# An antibody Fv against a DnaA C-terminal domain protein

Our target was a chromosomal replication initiator DnaA C-terminal domain-containing protein from a marine sediment metagenome.

Target sequence: MVSKVISNKMQNKLPKNIKNILRKVKELVGDIETNKHLKHLLVYLLIKEGYKIKDIATSLNLTRQGVFGISKKIHKNLVTDHLYRIWLNYIKINLFP

Starting Fv, numbered sequentially along each chain: VH: QVQLQETGGGLVQPGGSMKISCVTSGFTSDLYIISWVRQSPGKGLEWVAEISILRDTSTTYYAPSVKGRFTVSRDDSQNMVYLQMNNLRAEDTGIYYCAQNKLGYLYFGYWGQGTTVTVSS VL: DIVLTQTPLTLPVSPGQRATISCRASQSLSDSLSNDLNWYQQKPGQPPKLLVHATSKLASGVPARFSGSGSGTDFTLTIHPVEPEDFATYYCQQMDKNPYTFGGGTKLEIK

Backbone model:
Amino acid sequence: MVSKVISNKMQNKLPKNIKNILRKVKELVGDIETNKHLKHLLVYLLIKEGYKIKDIATSLNLTRQGVFGISKKIHKNLVTDHLYRIWLNYIKINLFP
Amino acid sequence: QVQLQETGGGLVQPGGSMKISCVTSGFTSDLYIISWVRQSPGKGLEWVAEISILRDTSTTYYAPSVKGRFTVSRDDSQNMVYLQMNNLRAEDTGIYYCAQNKLGYLYFGYWGQGTTVTVSS
Amino acid sequence: DIVLTQTPLTLPVSPGQRATISCRASQSLSDSLSNDLNWYQQKPGQPPKLLVHATSKLASGVPARFSGSGSGTDFTLTIHPVEPEDFATYYCQQMDKNPYTFGGGTKLEIK
């Protein structure tokens, strides 16, 4: 309990934690760079977990403008497309138990 | 490798019922998504229904043209997905394919060979 | 529902020539992140086979003579040069918005 609360508050300041998340993602689904939709869903999750836009962009080989664009449009996809919701939940439960 | 095979098609009268099956194998993820897509000479290809399966849970979705009449279900012990079709109409006639989305892909990458359902009085 | 209208319905072409098949969506697909417009090839007695996904990405094993392009409501599949094995029916499909829908098909025929 306490470690999860501390982790949520501390993740904003720990760029190396994104590297661990990317390793877990590679184990779960393979190379994220070849899977555009999962990459975009990962961007969304990292923003929701409080990571800085700059660190997300650098870690995922995106521009900051690209990260903002994904953030703005992914919410619409999640409302309108059940496949996105299914995939989001799958990634979330495996990365942030 | 993913393999899909439909069985159970045939002739049925309007208003009747039929259950068709999709035998699945070769999945490497504990989340997999199977759709039913039908094809008729008059209407072409039409997405009909979907089941997403994550271990003990599943979620189903239906096209408006079949909602309330068709039910998708599964039997994981035999790697089977079913389509129960009730109150069948002439416009339900066609070849029924099962097809698979890989995790994170918005297309049908694997298709079965199809099974023919004929609704005729 | 998003209606996909393909033109032409039938496209006569000789081997070695260019074929261009159009797909028009009744609503813009550019509201999503990906413009998920797909192209499938189907030969008689076979299921559809994916050729192009995400508007322009070739599926594994698809020859470079196939290409897809477009955005918004207007999308094209181009085959150049057309080979004898390419005579088949081609379908566009959107998966941007549920329910997922297919175009009516374009039959590529030998001229």

Every structure and change in binding you will meet here was predicted, not measured.

## The third CDRs and their neighbors

Once trial 1 brought in VH D30->E/L103->P/Y105->F and VL Y100->S, binding was expected to fall far below the starting design's. The original residues had hydrogen-bonded to the target's Y90, N35, T34 and D81, respectively. No reliable pose emerged, so we could not single out a mutation.

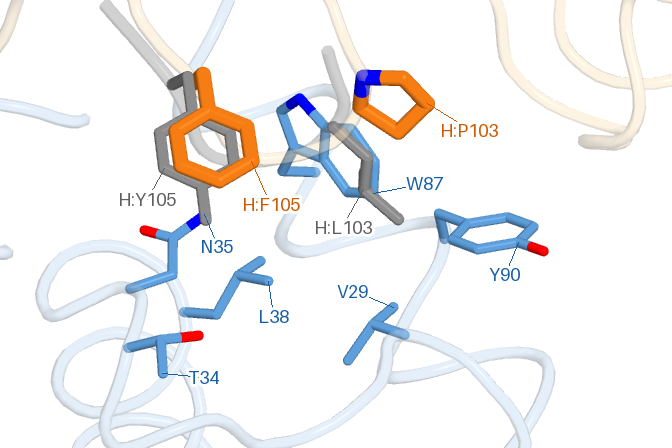
VH L103->P/Y105->F near target T34, N35 and W87, with old side chains gray, new ones orange and target residues blue. The close-ups each come from a single predicted structure, whose polar contacts are dashed; some don't hold up in repeat predictions, and the text doesn't count them.

Trial 2, VL M95->Y/K97->E, gave a better predicted binder and became the incumbent. Tyrosine packed against target L83, which methionine had only grazed, and glutamate newly reached T80. Either could have helped by filling out the interface.

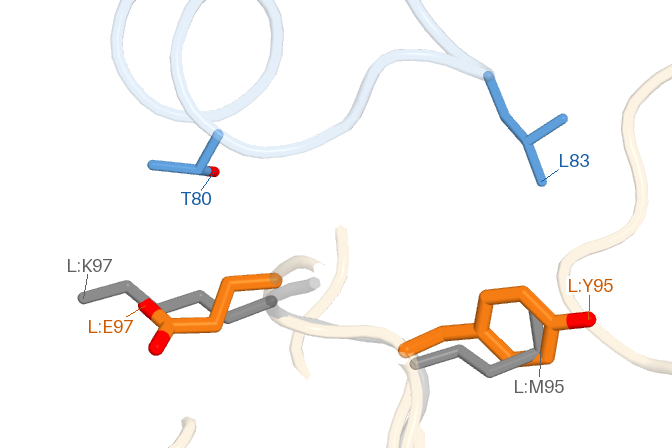
VL M95->Y/K97->E with target T80 and L83.

With trial 3, VH T57->S/N101->Q/G104->F and VL N35->D, the binder was expected to bind more tightly, and all four were carried forward. Where glycine had offered no side chain, VH F104 nestled among target V29, L38, L41, W87, Y90 and I91, although VH L103 lost contacts. VH Q101 packed against target L83, VL D35 formed a salt bridge with target K36, and VH S57 stayed clear. Burying a ring in that hydrophobic pocket plausibly helped, but was never tested alone.

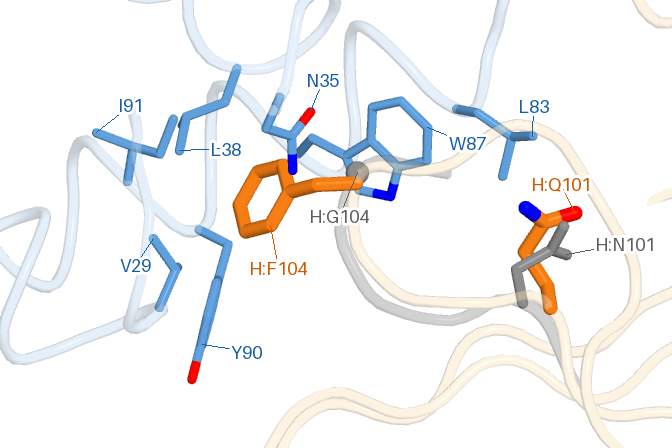
VH G104->F/N101->Q with target V29, L38, L83, W87, Y90 and I91.

Trial 4, VH L31->F/E50->T/F104->V and VL S32->L, was predicted to disfavor complex formation strongly. It replaced the pocket's ring and the residues contacting target I86 and H82, leaving no trustworthy pose to interpret.

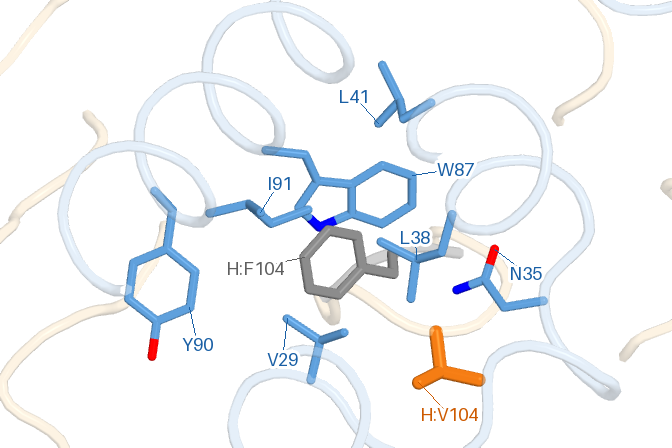
VH F104->V with target V29, L38, L41 and W87.

## CDR-L1 and the surrounding loops

After trial 5, VH L54->F and VL S30->T/S34->N/Y100->F, the binder was predicted to bind more loosely. VH F54 kept leucine's partners, but VL F100 lost target H82. The serines' hydrogen bonds to target K73, N77 and D81 also vanished, perhaps because their replacements fitted less well.

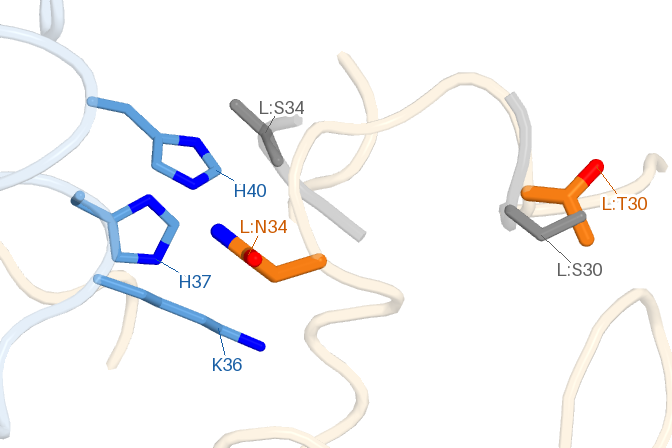
VL S34->N/S30->T near target K36, H37 and H40, with the old binder overlaid on the new pose.

For trial 6, VL S32->D, the forecast was looser binding than the incumbent's. Serine had merely brushed target N77, and aspartate brushed I70. Meanwhile VL L33 lost its packing against target H40, K73 and I74, suggesting that the cost came through a displaced loop.

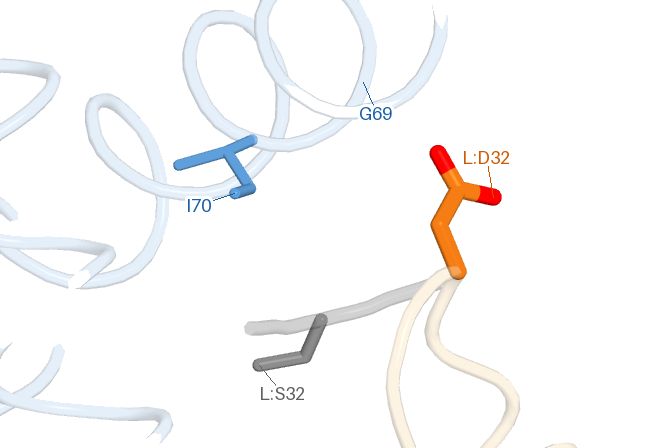
VL S32->D near target G69 and I70, with the old binder overlaid on the new pose.

Once trial 7 introduced VH F104->W and VL L33->R, predicted binding dropped sharply. Tryptophan retained most of the pocket, missing target L41 but gaining a backbone hydrogen bond to N35. Arginine abandoned leucine's whole patch around target I74, which made it the likelier culprit.

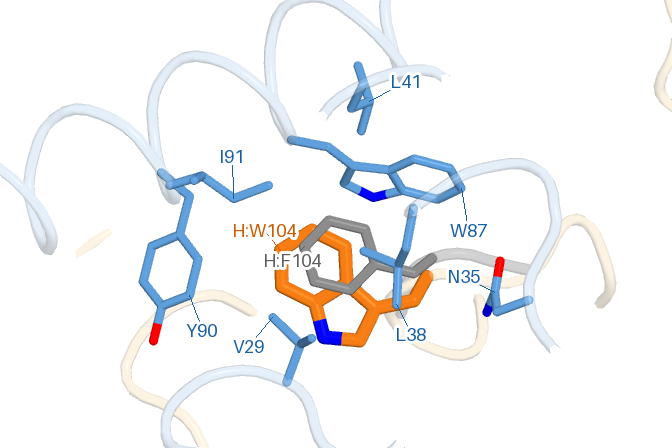
VH F104->W with target N35, L38, L41 and W87.

## The heavy-chain loops and CDR-L1

Trial 8, VH L31->P, gave a much worse predicted binder. Leucine had spanned target I86 and Y90; proline reached only Y90, and VH S29 and D30 lost their hydrogen bonds to it. Leucine may therefore have both filled space and positioned its neighbors.

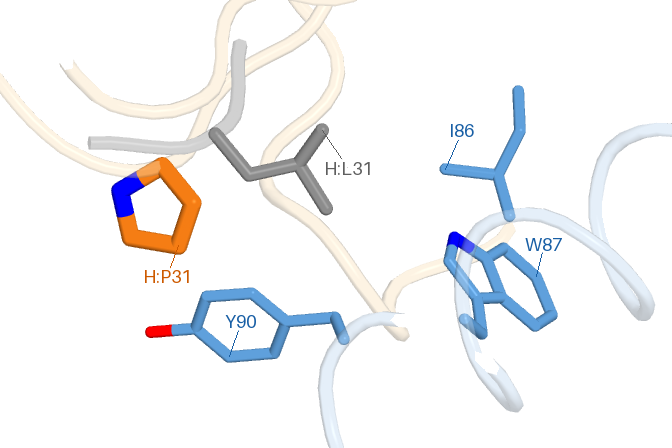
VH L31->P with target I86, W87 and Y90.

With trial 9, VH L31->M/K102->R and VL L33->H/S34->H, the binder was expected to bind far less tightly. Even methionine lost target I86, and the hydrogen bonds to Y90 went again. VL H33 moved to target Y84, VL H34 gave up serine's bonds to N77 and D81, and VH R102 made no lasting contact.

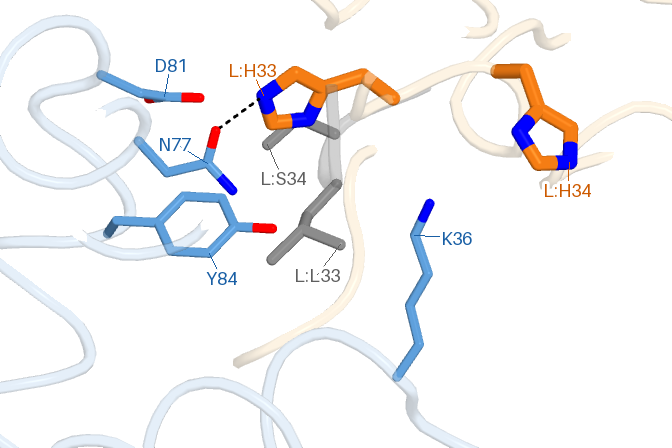
VL L33->H/S34->H near target K36, N77, D81 and Y84, with the old binder overlaid on the new pose.

Trial 10, VH F104->L and VL D36->E, was computed to hinder complex formation severely. Both looked conservative, but one removed the ring and the other lengthened the acid engaging target K36 and H37. Without a credible pose, the cause remained open.

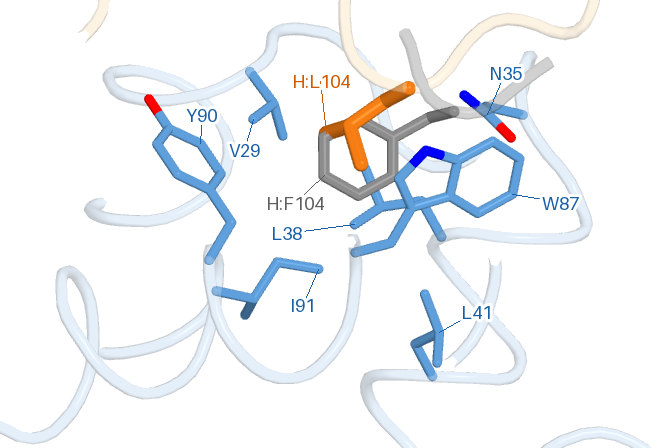
VH F104->L with target V29, L38, L41 and W87.

After trial 11, VL S32->L/D35->W, the binder was expected to hold on more loosely. The new leucine gained packing against target K73, but VL L33 lost I70, K73 and I74. Tryptophan also forfeited the salt bridge to target K36, so added bulk apparently did not repay these losses.

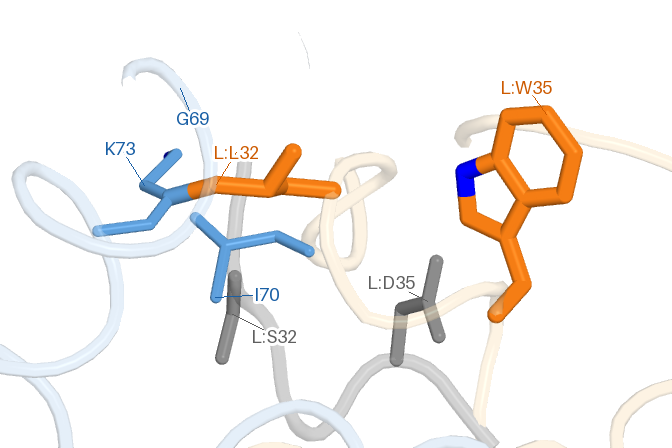
VL S32->L/D35->W near target I70 and K73, with the old binder overlaid on the new pose.

For trial 12, VH R55->G, the forecast was far looser binding. Arginine had only skimmed target I93 and N94, and glycine made no stable contact. Yet VH S29 and D30 lost their hold on target Y90, hinting that arginine had supported the neighboring loop.

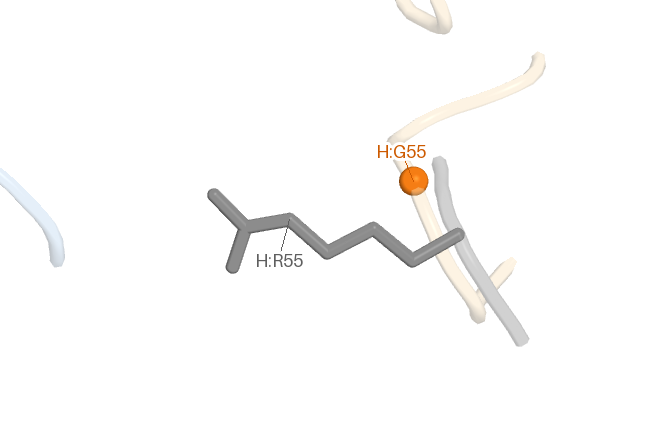
VH R55->G, with the old binder overlaid on the new pose and no target residue near enough to draw.

Once trial 13 added VH S29->L/L31->V and VL L33->F/D36->E, binding was expected to decrease steeply. VL F33 kept much of leucine's patch, and VL E36 kept target H37 but lost the K36 salt bridge. In VH, valine missed target I86, and the hydrogen bonds to Y90 disappeared once more.

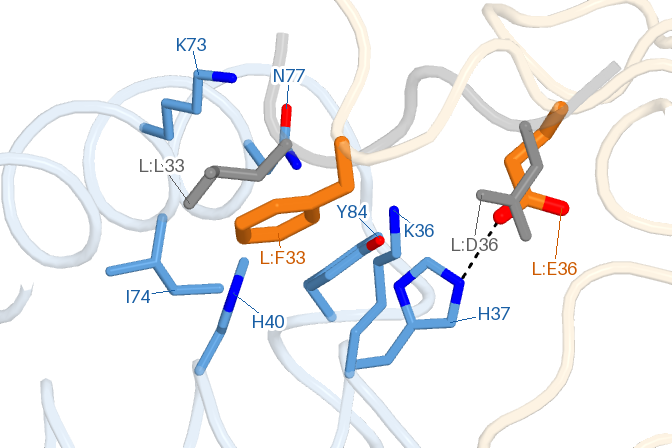
VL L33->F/D36->E with target K36, H37, H40, K73 and I74.

## CDR-L3 and CDR-L1

Trial 14, VL P99->R, gave a better predicted binder and became the incumbent. Neither residue made stable contact with the target. However, VL Y95 gained packing against target D81 and a hydrogen bond to the H82 backbone, so removing proline may have let the loop settle.

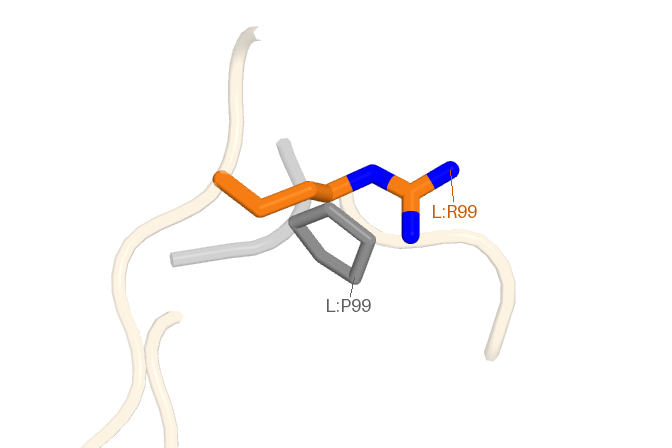
VL P99->R, with no target residue near enough to draw.

With trial 15, VL S32->N/L33->K/N98->R/Y100->W, the binder was expected to bind less tightly. VL K33 left leucine's patch for a salt bridge with target D81. VL R98 lost asparagine's hydrogen bonds to target T80 and H82 and approached the like-charged R85. The other two mutations loosened contact with target N77 and L83.

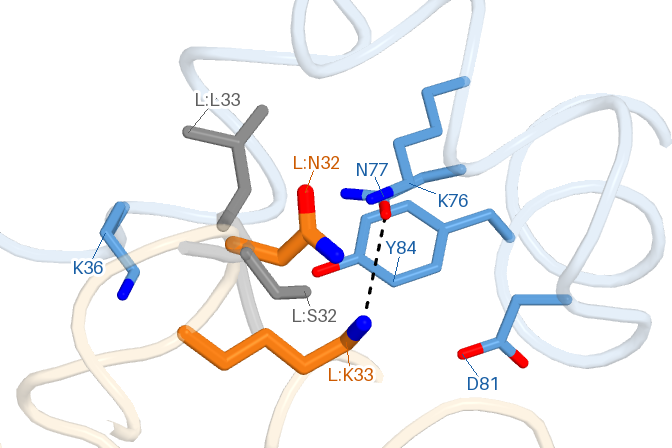
VL L33->K/S32->N near target N77, D81 and Y84, with the old binder overlaid on the new pose.

Trial 16, VH L31->Q and VL Y95->E, was predicted to disfavor complex formation heavily. Glutamine also missed target I86. Glutamate kept target L83 but shed tyrosine's hydrogen bonds and put negative charge beside D81, probably an added penalty.

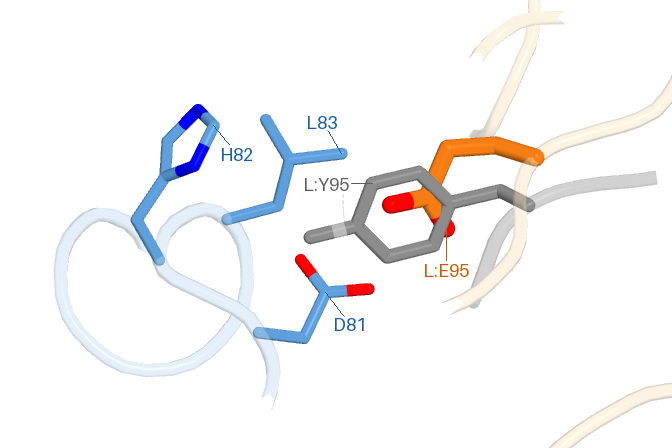
VL Y95->E with target D81, H82 and L83.

After trial 17, VH L54->Q and VL L33->F/Y95->S/D96->E, the binder was predicted to bind more loosely. Glutamine only grazed leucine's partners, target Y90 and I93; phenylalanine this time packed just against Y84; and serine lost all of tyrosine's contacts. VL E96 escaped a like-charge encounter with target D81, but that seemingly could not compensate.

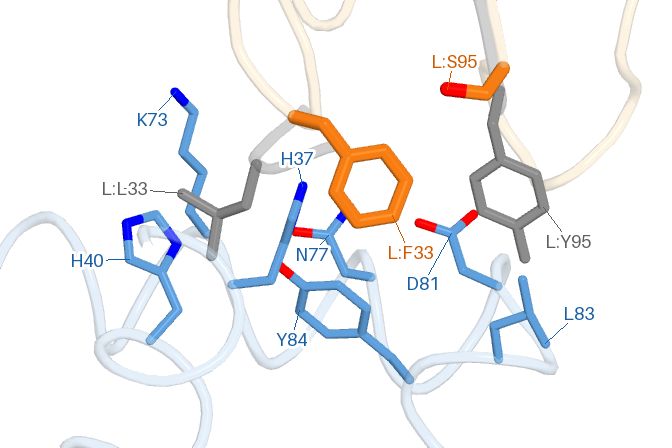
VL L33->F/Y95->S with target H40, K73, D81, L83 and Y84.

For trial 18, VL L33->D, the forecast was again looser binding than the incumbent's. Leucine had packed against target H40, K73, I74 and N77, whereas aspartate just brushed K73. Despite the lysine, this patch appeared to favor nonpolar packing over an opposite charge.

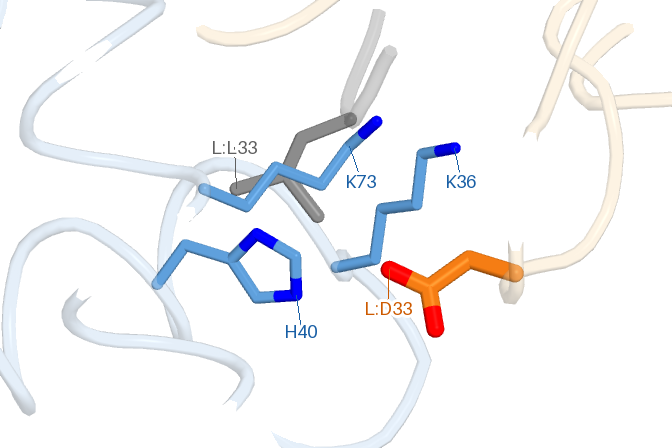
VL L33->D near target K36, H40 and K73, with the old binder overlaid on the new pose.

## The interface as a whole

The best design came from trial 14 and was predicted to bind far better than the start. It carried VH T57->S/N101->Q/G104->F and VL N35->D/M95->Y/K97->E/P99->R.

Final sequences: VH: QVQLQETGGGLVQPGGSMKISCVTSGFTSDLYIISWVRQSPGKGLEWVAEISILRDSSTTYYAPSVKGRFTVSRDDSQNMVYLQMNNLRAEDTGIYYCAQQKLFYLYFGYWGQGTTVTVSS VL: DIVLTQTPLTLPVSPGQRATISCRASQSLSDSLSDDLNWYQQKPGQPPKLLVHATSKLASGVPARFSGSGSGTDFTLTIHPVEPEDFATYYCQQYDENRYTFGGGTKLEIK

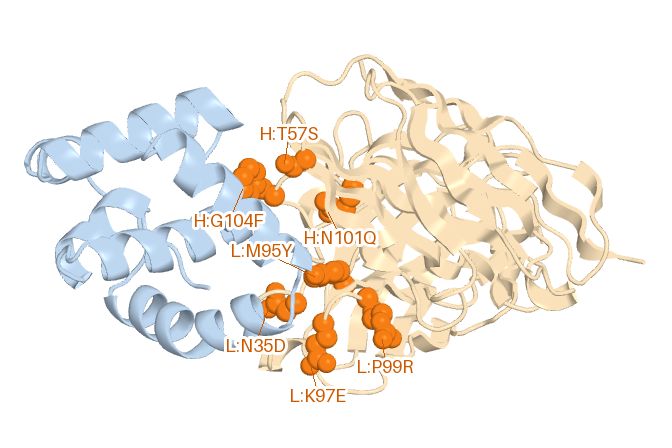
The final complex, with the target pale blue, the binder pale orange and side chains differing from the start as orange spheres.

So what did the predictions favor? They favored phenylalanine at VH 104, in the pocket around target L38 and W87, although its alternatives always came with other mutations. They favored leucine at VH 31, spanning target I86 and Y90, and at VL 33, against target H40, K73 and I74.

Around those hydrophobic anchors, they favored small polar residues: VH S29 and D30 for target Y90, VL S32 and S34 for N77, and VL D35 and D36 for K36. VL Y95 and N98 supplied packing and hydrogen bonds along target T80 to L83, with arginine preferred to proline at VL 99.

They argued against replacing those leucines, enlarging the VL serines, or placing like charges beside target D81 or R85. They also warned against treating a residue as expendable because it hardly touches the target, as VH R55 and VL S32 showed.